How does a binder hold a surface where negative charges and greasy side chains lie side by side? This site, on a CBS domain-containing protein from Actinomycetes, mixes aspartate-rich loops with valines and leucines. A nanobody has to cover the nonpolar parts without stranding charged groups away from water.

Target: MTTARELMTSPAQCLSPDDTLVDAAKQLAQHDVGSMPVLENGRLVGVLTDRDIVVNGIAKGVDPASCSVRDVATRDVVCVDVDDDASVVAKVLADNQIRRVPVLDGDEVVGIVAQADVAVQMDVSTVGETVGAISEE

Starting nanobody: QLQLVESGGGLVQAGGSMRLSCAASGSIRYFAMGWHRQAPGKQRELVAAIILEGTNYDDSVKGRFTISRDNTKNTVYLQMNSLKVEDTAVYYCARSYKINSPPDYWGQGTQVTVSS

In silico complex, binder last:
Amino acid sequence: MTTARELMTSPAQCLSPDDTLVDAAKQLAQHDVGSMPVLENGRLVGVLTDRDIVVNGIAKGVDPASCSVRDVATRDVVCVDVDDDASVVAKVLADNQIRRVPVLDGDEVVGIVAQADVAVQMDVSTVGETVGAISEE
Amino acid sequence: QLQLVESGGGLVQAGGSMRLSCAASGSIRYFAMGWHRQAPGKQRELVAAIILEGTNYDDSVKGRFTISRDNTKNTVYLQMNSLKVEDTAVYYCARSYKINSPPDYWGQGTQVTVSS
């Protein structure tokens, strides 16, 4: 069975709680992602999304050049374990309406699974299945 | 696959105490871990849950039950004090990605029977 370990992208790109919202926005843009885990002293302490910056920062009148990730990030983090089955990962993504989820090995963030990672894995399986059927002919 | 194994259940007299344990085969630190119970003829209900620094209790057990965890042993505990006959149920350990989300893994359950 495929697990989060096989699906994930490593290493996980992460933010510091002391980064400004401008710093965070630049990181999200540079890596072309909508969310990043927030690590403090090697431990996961939150997640910041581009929506958080807009809705919980800019919309509330904060100065993004001086407001920190710590003050805006979601502390109720949704994660999966490195040994969780792909079906659990898919359920977590769907149920929380998120496109990316951090992957933990013990207390350490070791990767990220995105919806695209699941789709890529499915494409590889589909190609193998098709080749097998043709060979039988 | 995450495995959850409960222990510590059994028979206890009303007013007594019991401690349940749930050993997880993987990390529990960043997940909501919960104890649920199912009395005969009743639906399974959340009793207590813990995630990071937060805890949540059903009103019927507040002040009597305490959930705790040891992240280095991947173990969750439920200390049950001042037990009542209505606490009789099968107690299940469960993992969720947050409090009040449907669990994605369940233990097999441990029977707690409180005699009057």
């Amino acid at each position: 069975m495929t697990t989060a370990r096989e699906l994930m992208t490593s290493p996980a790109q992460c933010l510091s709680p002391d980064d400004t919202l401008v710093d965070a926005a630049k990181q999200l843009a540079q890596h072309d992602v909508g969310s990043m885990p927030v690590l403090e002293n090697g431990r996961l302490v939150g997640v910041l999304t581009d929506r958080d910056i807009v809705v919980n920062g800019i919309a509330k009148g904060v100065d993004p050049a001086s407001c920190s990730v710590r003050d805006v990030a979601t502390r109720d983090v949704v994660c999966v374990d490195v040994d969780d089955d792909a079906s659990v990962v898919a359920k977590v993504l769907a149920d929380n309406q998120i496109r990316r989820v951090p992957v933990l090995d013990g207390d350490e963030v070791v990767g990220i699974v995105a919806q695209a990672d699941v789709a890529v894995q499915m494409d590889v399986s589909t190609v193998g299945e098709t080749v097998g059927a043709i060979s039988e002919e | 696959q995450l495995q959850l194994v409960e222990s510590g259940g059994g028979l206890v007299q009303a007013g007594g105490s019991m401690r349940l344990s749930c050993a997880a085969s993987g990390s529990i630190r960043y997940f909501a871990m919960g104890w649920h119970r199912q009395a005969p003829g009743k639906q399974r209900e959340l009793v207590a849950a813990i995630i990071l620094e937060g805890t949540n209790y059903d009103d019927s057990v507040k002040g009597r039950f305490t959930i705790s965890r040891d992240n280095t042993k991947n173990t969750v505990y439920l200390q049950m004090n001042s037990l009542k006959v209505e606490d009789t149920a099968v107690y299940y350990c469960a993992r969720s990605y947050k409090i009040n989300s449907p669990p994605d893994y369940w233990g097999q359950g441990t029977q707690v029977t409180v005699s009057s």

All structures and outcomes here are computed predictions, and none has been tested in the laboratory. Residues are numbered sequentially along each chain, without an antibody numbering scheme. Each design makes a swap in the incumbent, the best design so far.

What does D104L do in the binder's CDR3 loop, where Asp104 rests against the target's helical Val88?

Result: The design far outperforms the start in silico and becomes the incumbent. The leucine lies against target Lys91, and binder Tyr97 shifts its hydrogen bond from target Asp95 to Asp84. The likely benefit is the removal of a negative charge from a partly nonpolar spot on an acidic surface.

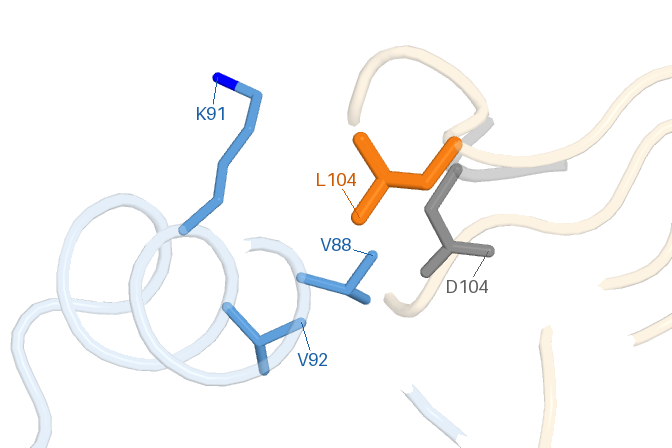
D104L beside target Val88, Lys91 and Val92, with the old side chain gray, the new one orange and the target's residues blue. Dashes in these pictures mark polar contacts in a single prediction; the text goes by what most predictions agree on, which may be fewer bonds.

How does Y97S fare, given that this CDR3 tyrosine touches target Val80, Val88 and Val92 and hydrogen-bonds to Asp84?

Result: It comes out ahead in the prediction and is carried forward. Ser97 hydrogen-bonds to target Asn96, while binder Lys98 gains contact with target Val78 and binder Leu104 with target Val88 and Val92. The small polar residue may let its neighbors settle closer.

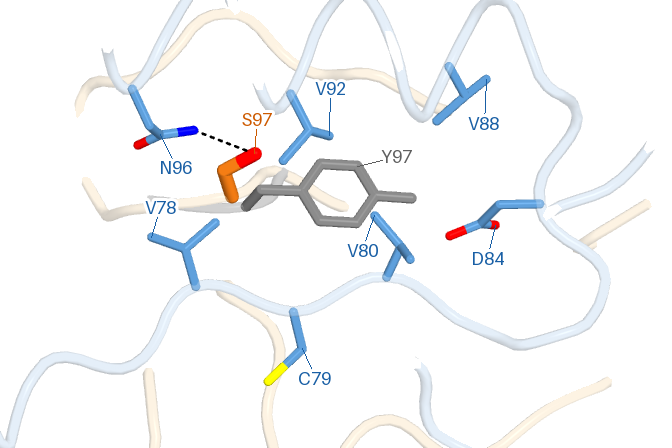
Y97S among target Val80, Asp84, Val88, Val92 and Asn96.

What happens with K98L, which replaces the CDR3 lysine lying against target Val78?

Result: This design underperforms the incumbent in silico, so lysine stays. Leucine still touches Val78, which suggests that the difference lies in the lost positive charge, useful near the target's acidic loop.

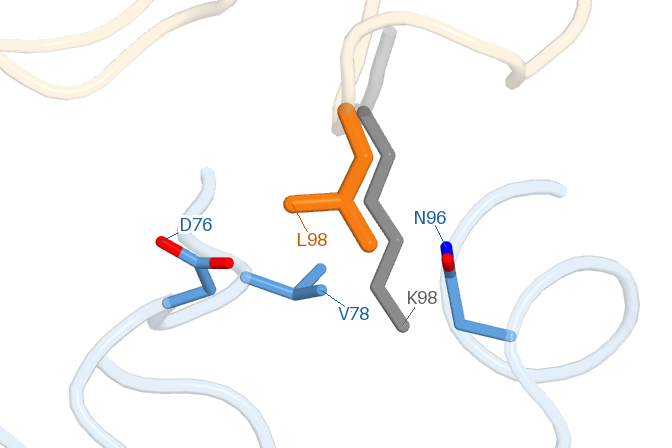
K98L with target Asp76, Val78 and Asn96.

What follows from S97L, at the CDR3 serine that hydrogen-bonds to target Asn96?

Result: The prediction puts it far behind, and serine is kept. The nanobody can no longer be placed on the target with confidence, so there are no new contacts to interpret. Size alone is an unlikely cause, since the larger tyrosine is accommodated. Leucine may suffer from its branched shape or from lacking the hydroxyl that serine and tyrosine share.

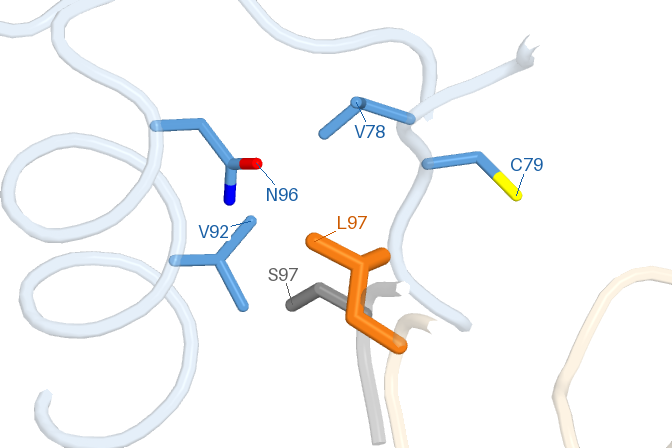
S97L with target Val78, Cys79, Val92 and Asn96.

In CDR2, Ile51 only grazes target Asp76. What does I51K change?

Result: The swap outperforms the incumbent in silico and is adopted. Lys51 lies along Asp76, forms a salt bridge with it and hydrogen-bonds to the backbone of target Val77. A long, flexible side chain tipped with a positive charge appears well suited to reaching the oxygens of this loop.

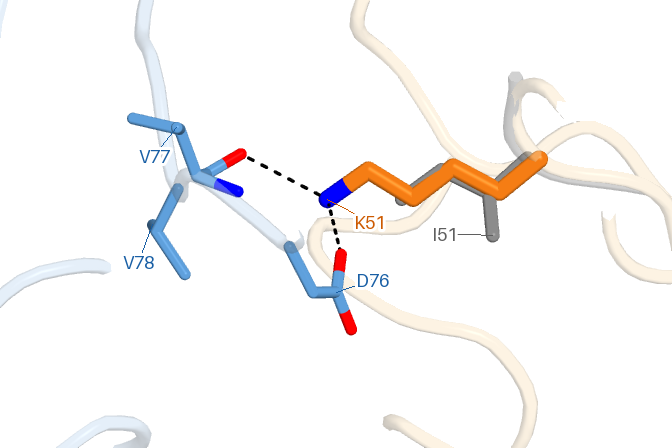
I51K next to target Asp76, Val77 and Val78.

How does K51L compare, replacing the lysine that pairs with target Asp76 and bonds to the Val77 backbone?

Result: It comes out behind in the prediction and is dropped. Leucine finds no consistent contact with the target. It can form neither a salt bridge nor a side-chain hydrogen bond, which probably accounts for the decline.

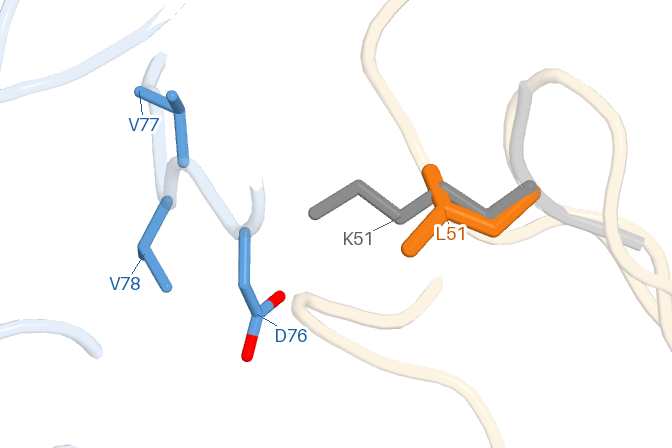
K51L alongside target Asp76, Val77 and Val78.

And K51M, which puts an unbranched, neutral side chain where lysine meets target Asp76 and Val77?

Result: Methionine underperforms in silico, and Lys51 remains. The new side chain does lie against Asp76, but both polar interactions are gone. Reaching the loop therefore seems insufficient without the charged tip.

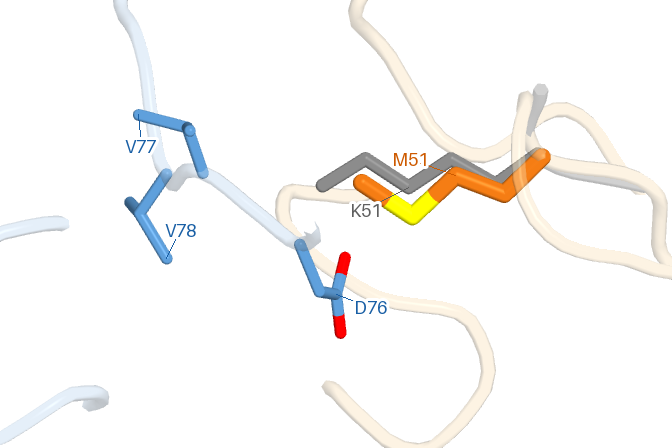
K51M near target Asp76, Val77 and Val78.

What is the effect of F31G in CDR1, where the phenylalanine touches the target's Cys79, Val80, Asp81 and Leu104?

Result: The design falls behind the incumbent in the prediction and is set aside. Glycine makes no lasting contact, and the salt bridge from binder Arg95 to target Asp84 disappears. Binder Tyr30 picks up target Cys79, but binder Glu53 now sits close to the like-charged target Asp76. The ring probably both covers this patch and helps position the nanobody.

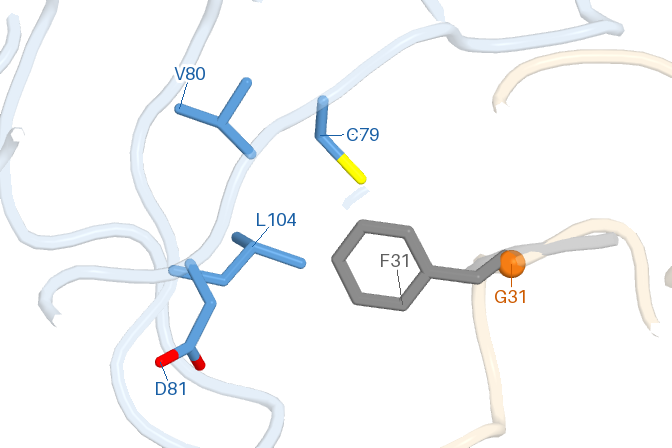
F31G with target Cys79, Val80, Asp81 and Leu104.

Ser101 in CDR3 just brushes target Asn96. Does S101N make a difference?

Result: The two designs are about level in silico, so serine stays. Asparagine hydrogen-bonds to Asn96, but that bond may merely replace one made with water.

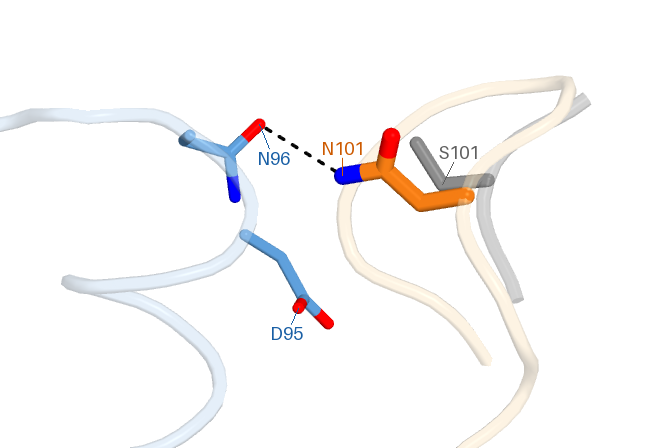
S101N beside target Asp95 and Asn96.

What about L52M, at a CDR2 leucine in glancing contact with target Arg75?

Result: The prediction hardly moves, and the incumbent stands. Methionine has no stable contact with the target, so this position seems to contribute little with either side chain.

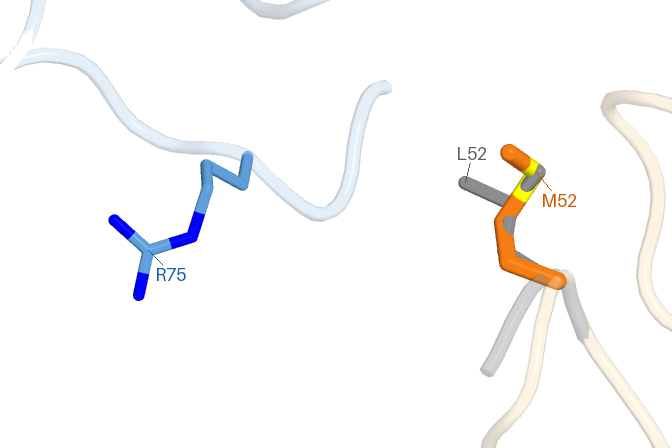
L52M near target Arg75.

Binder Leu104 now rests against target Lys91. How does L104I, which moves the side chain's branch nearer the backbone, perform?

Result: It roughly ties with the incumbent in silico and is not taken up. Isoleucine touches target Val88 instead, apparently trading one modest contact on the helix for another.

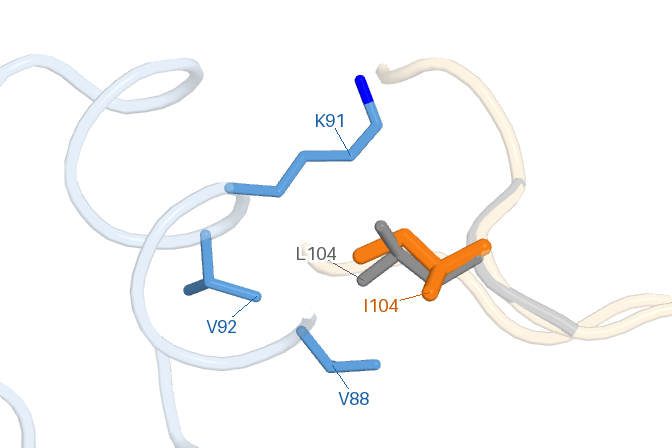
L104I with target Val88, Lys91 and Val92.

What if L104V shortens the same side chain beside target Lys91?

Result: Valine comes out about even in the prediction, leaving leucine in place. It touches target Val88 and Lys91, while binder Ser97 reaches target Val78 and binder Pro102 reaches target Asp95. These additions bring no evident advantage, and the contacts alone do not say why.

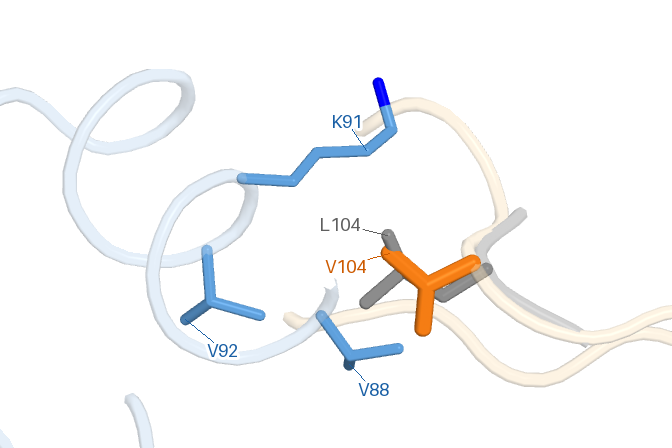
L104V beside target Val88, Lys91 and Val92.

Tyr105 in CDR3 lies against target Asp84 and Val88 and hydrogen-bonds to the aspartate. What does Y105R do?

Result: The design underperforms in silico, so tyrosine is retained. Arginine only skims target Asp85 and Val88 and forms no salt bridge with Asp84. Even among aspartates, a positive charge seems a poor substitute for a well-placed ring and hydroxyl.

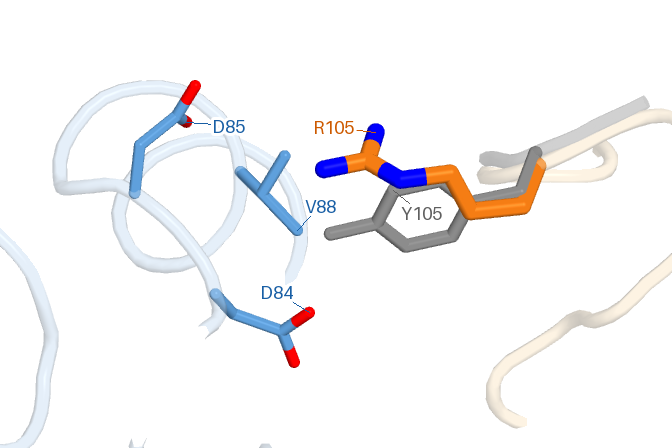
Y105R with target Asp84, Asp85 and Val88.

How does S101R fare, putting a long, charged side chain where CDR3's serine lightly meets target Asn96?

Result: It finishes neither clearly ahead nor behind in the prediction, and Ser101 stays. Arginine lies against target Asp95 and hydrogen-bonds to its backbone and to Asn96, while binder Ser97 gains target Val92. The cost of ordering a flexible side chain and shedding its water may cancel these gains.

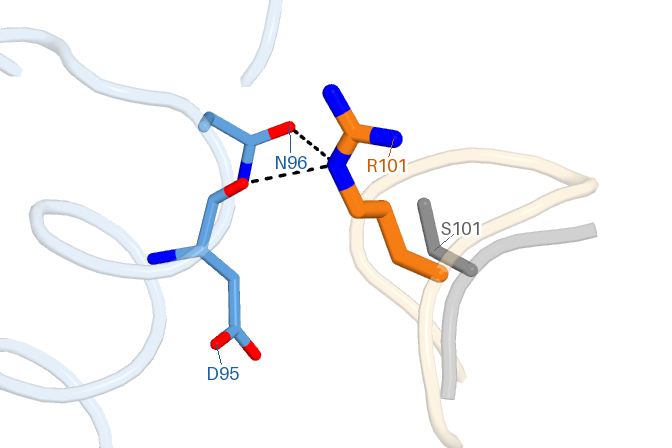
S101R next to target Asp95 and Asn96.

What comes of L104Y, an aromatic replacement for the binder leucine that touches target Lys91?

Result: Performance in silico is much the same, and the incumbent holds. Tyrosine spreads across target Val88, Lys91 and Val92, and binder Ser97 reaches target Val78. Binder Arg95, however, loses its salt bridge to target Asp84, which may offset the broader packing.

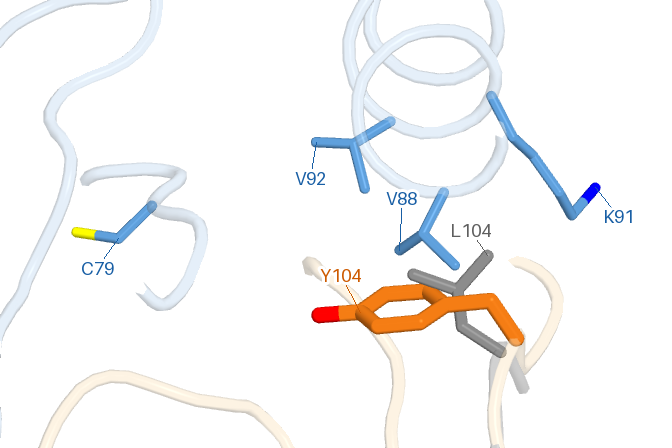
L104Y alongside target Val88, Lys91 and Val92.

Does L104Q matter, exchanging that leucine at target Lys91 for a polar but uncharged residue?

Result: The prediction is essentially unchanged, and leucine is kept. Glutamine touches target Val88 and Val92. Elsewhere, binder Glu53 approaches target Asp76 and binder Phe31 loses target Asp81. Since glutamine does about as well as the hydrophobic residues, the gain from D104L probably owes more to removing aspartate than to adding leucine.

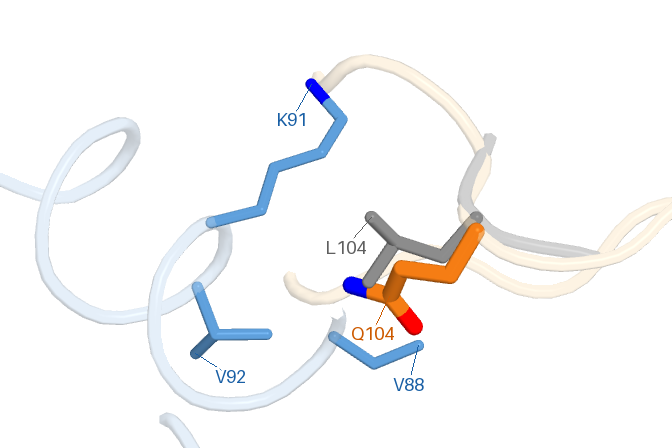
L104Q near target Val88, Lys91 and Val92.

The best design overall carries I51K/Y97S/D104L. It far outperforms the start in silico, and its interface is predicted with confidence.

Final nanobody: QLQLVESGGGLVQAGGSMRLSCAASGSIRYFAMGWHRQAPGKQRELVAAIKLEGTNYDDSVKGRFTISRDNTKNTVYLQMNSLKVEDTAVYYCARSSKINSPPLYWGQGTQVTVSS

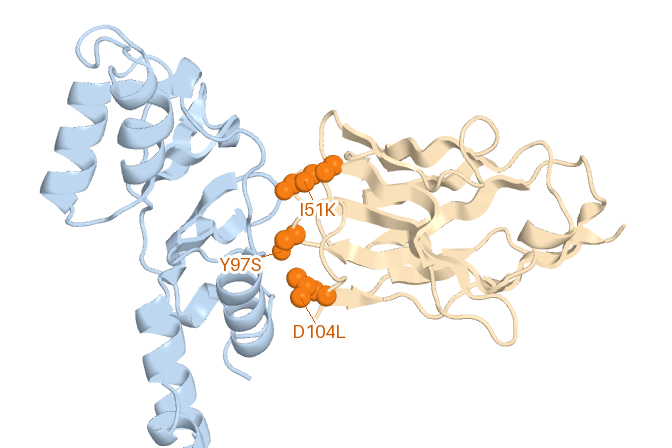
The whole final complex, with the target pale blue, the binder pale orange and the side chains of I51K/Y97S/D104L as orange spheres.

What, then, does this target want from a binder? The predictions favor positive charges placed at its acidic loops. Binder Lys51 pairs with target Asp76, binder Lys98 lies against target Asp76 and Val78, and the nonpolar alternatives tried at both positions come out behind. Binder Arg29 and Arg95 form modelled salt bridges with target Asp107 and Asp84, respectively, though no swap tests them.

The predictions also favor aromatic rings at binder position 31, covering the target's Cys79 to Asp81 and Leu104, and at binder position 105, where tyrosine bonds to target Asp84. Binder Tyr30, also untested, adds contacts around target Leu44. In the binder's CDR3, small, polar serine is the best residue tried at 97, while 104 accepts every uncharged side chain tried. Binder positions 52 and 101 are indifferent to the swaps made.

For predicted binding, the things to avoid in the nanobody are aspartate at 104, leucine at 97, loss of the lysines at 51 and 98, and loss of the rings at 31 and 105. Positive charge is favored only in the right places: arginine adds nothing at 101 and sets the design back at 105.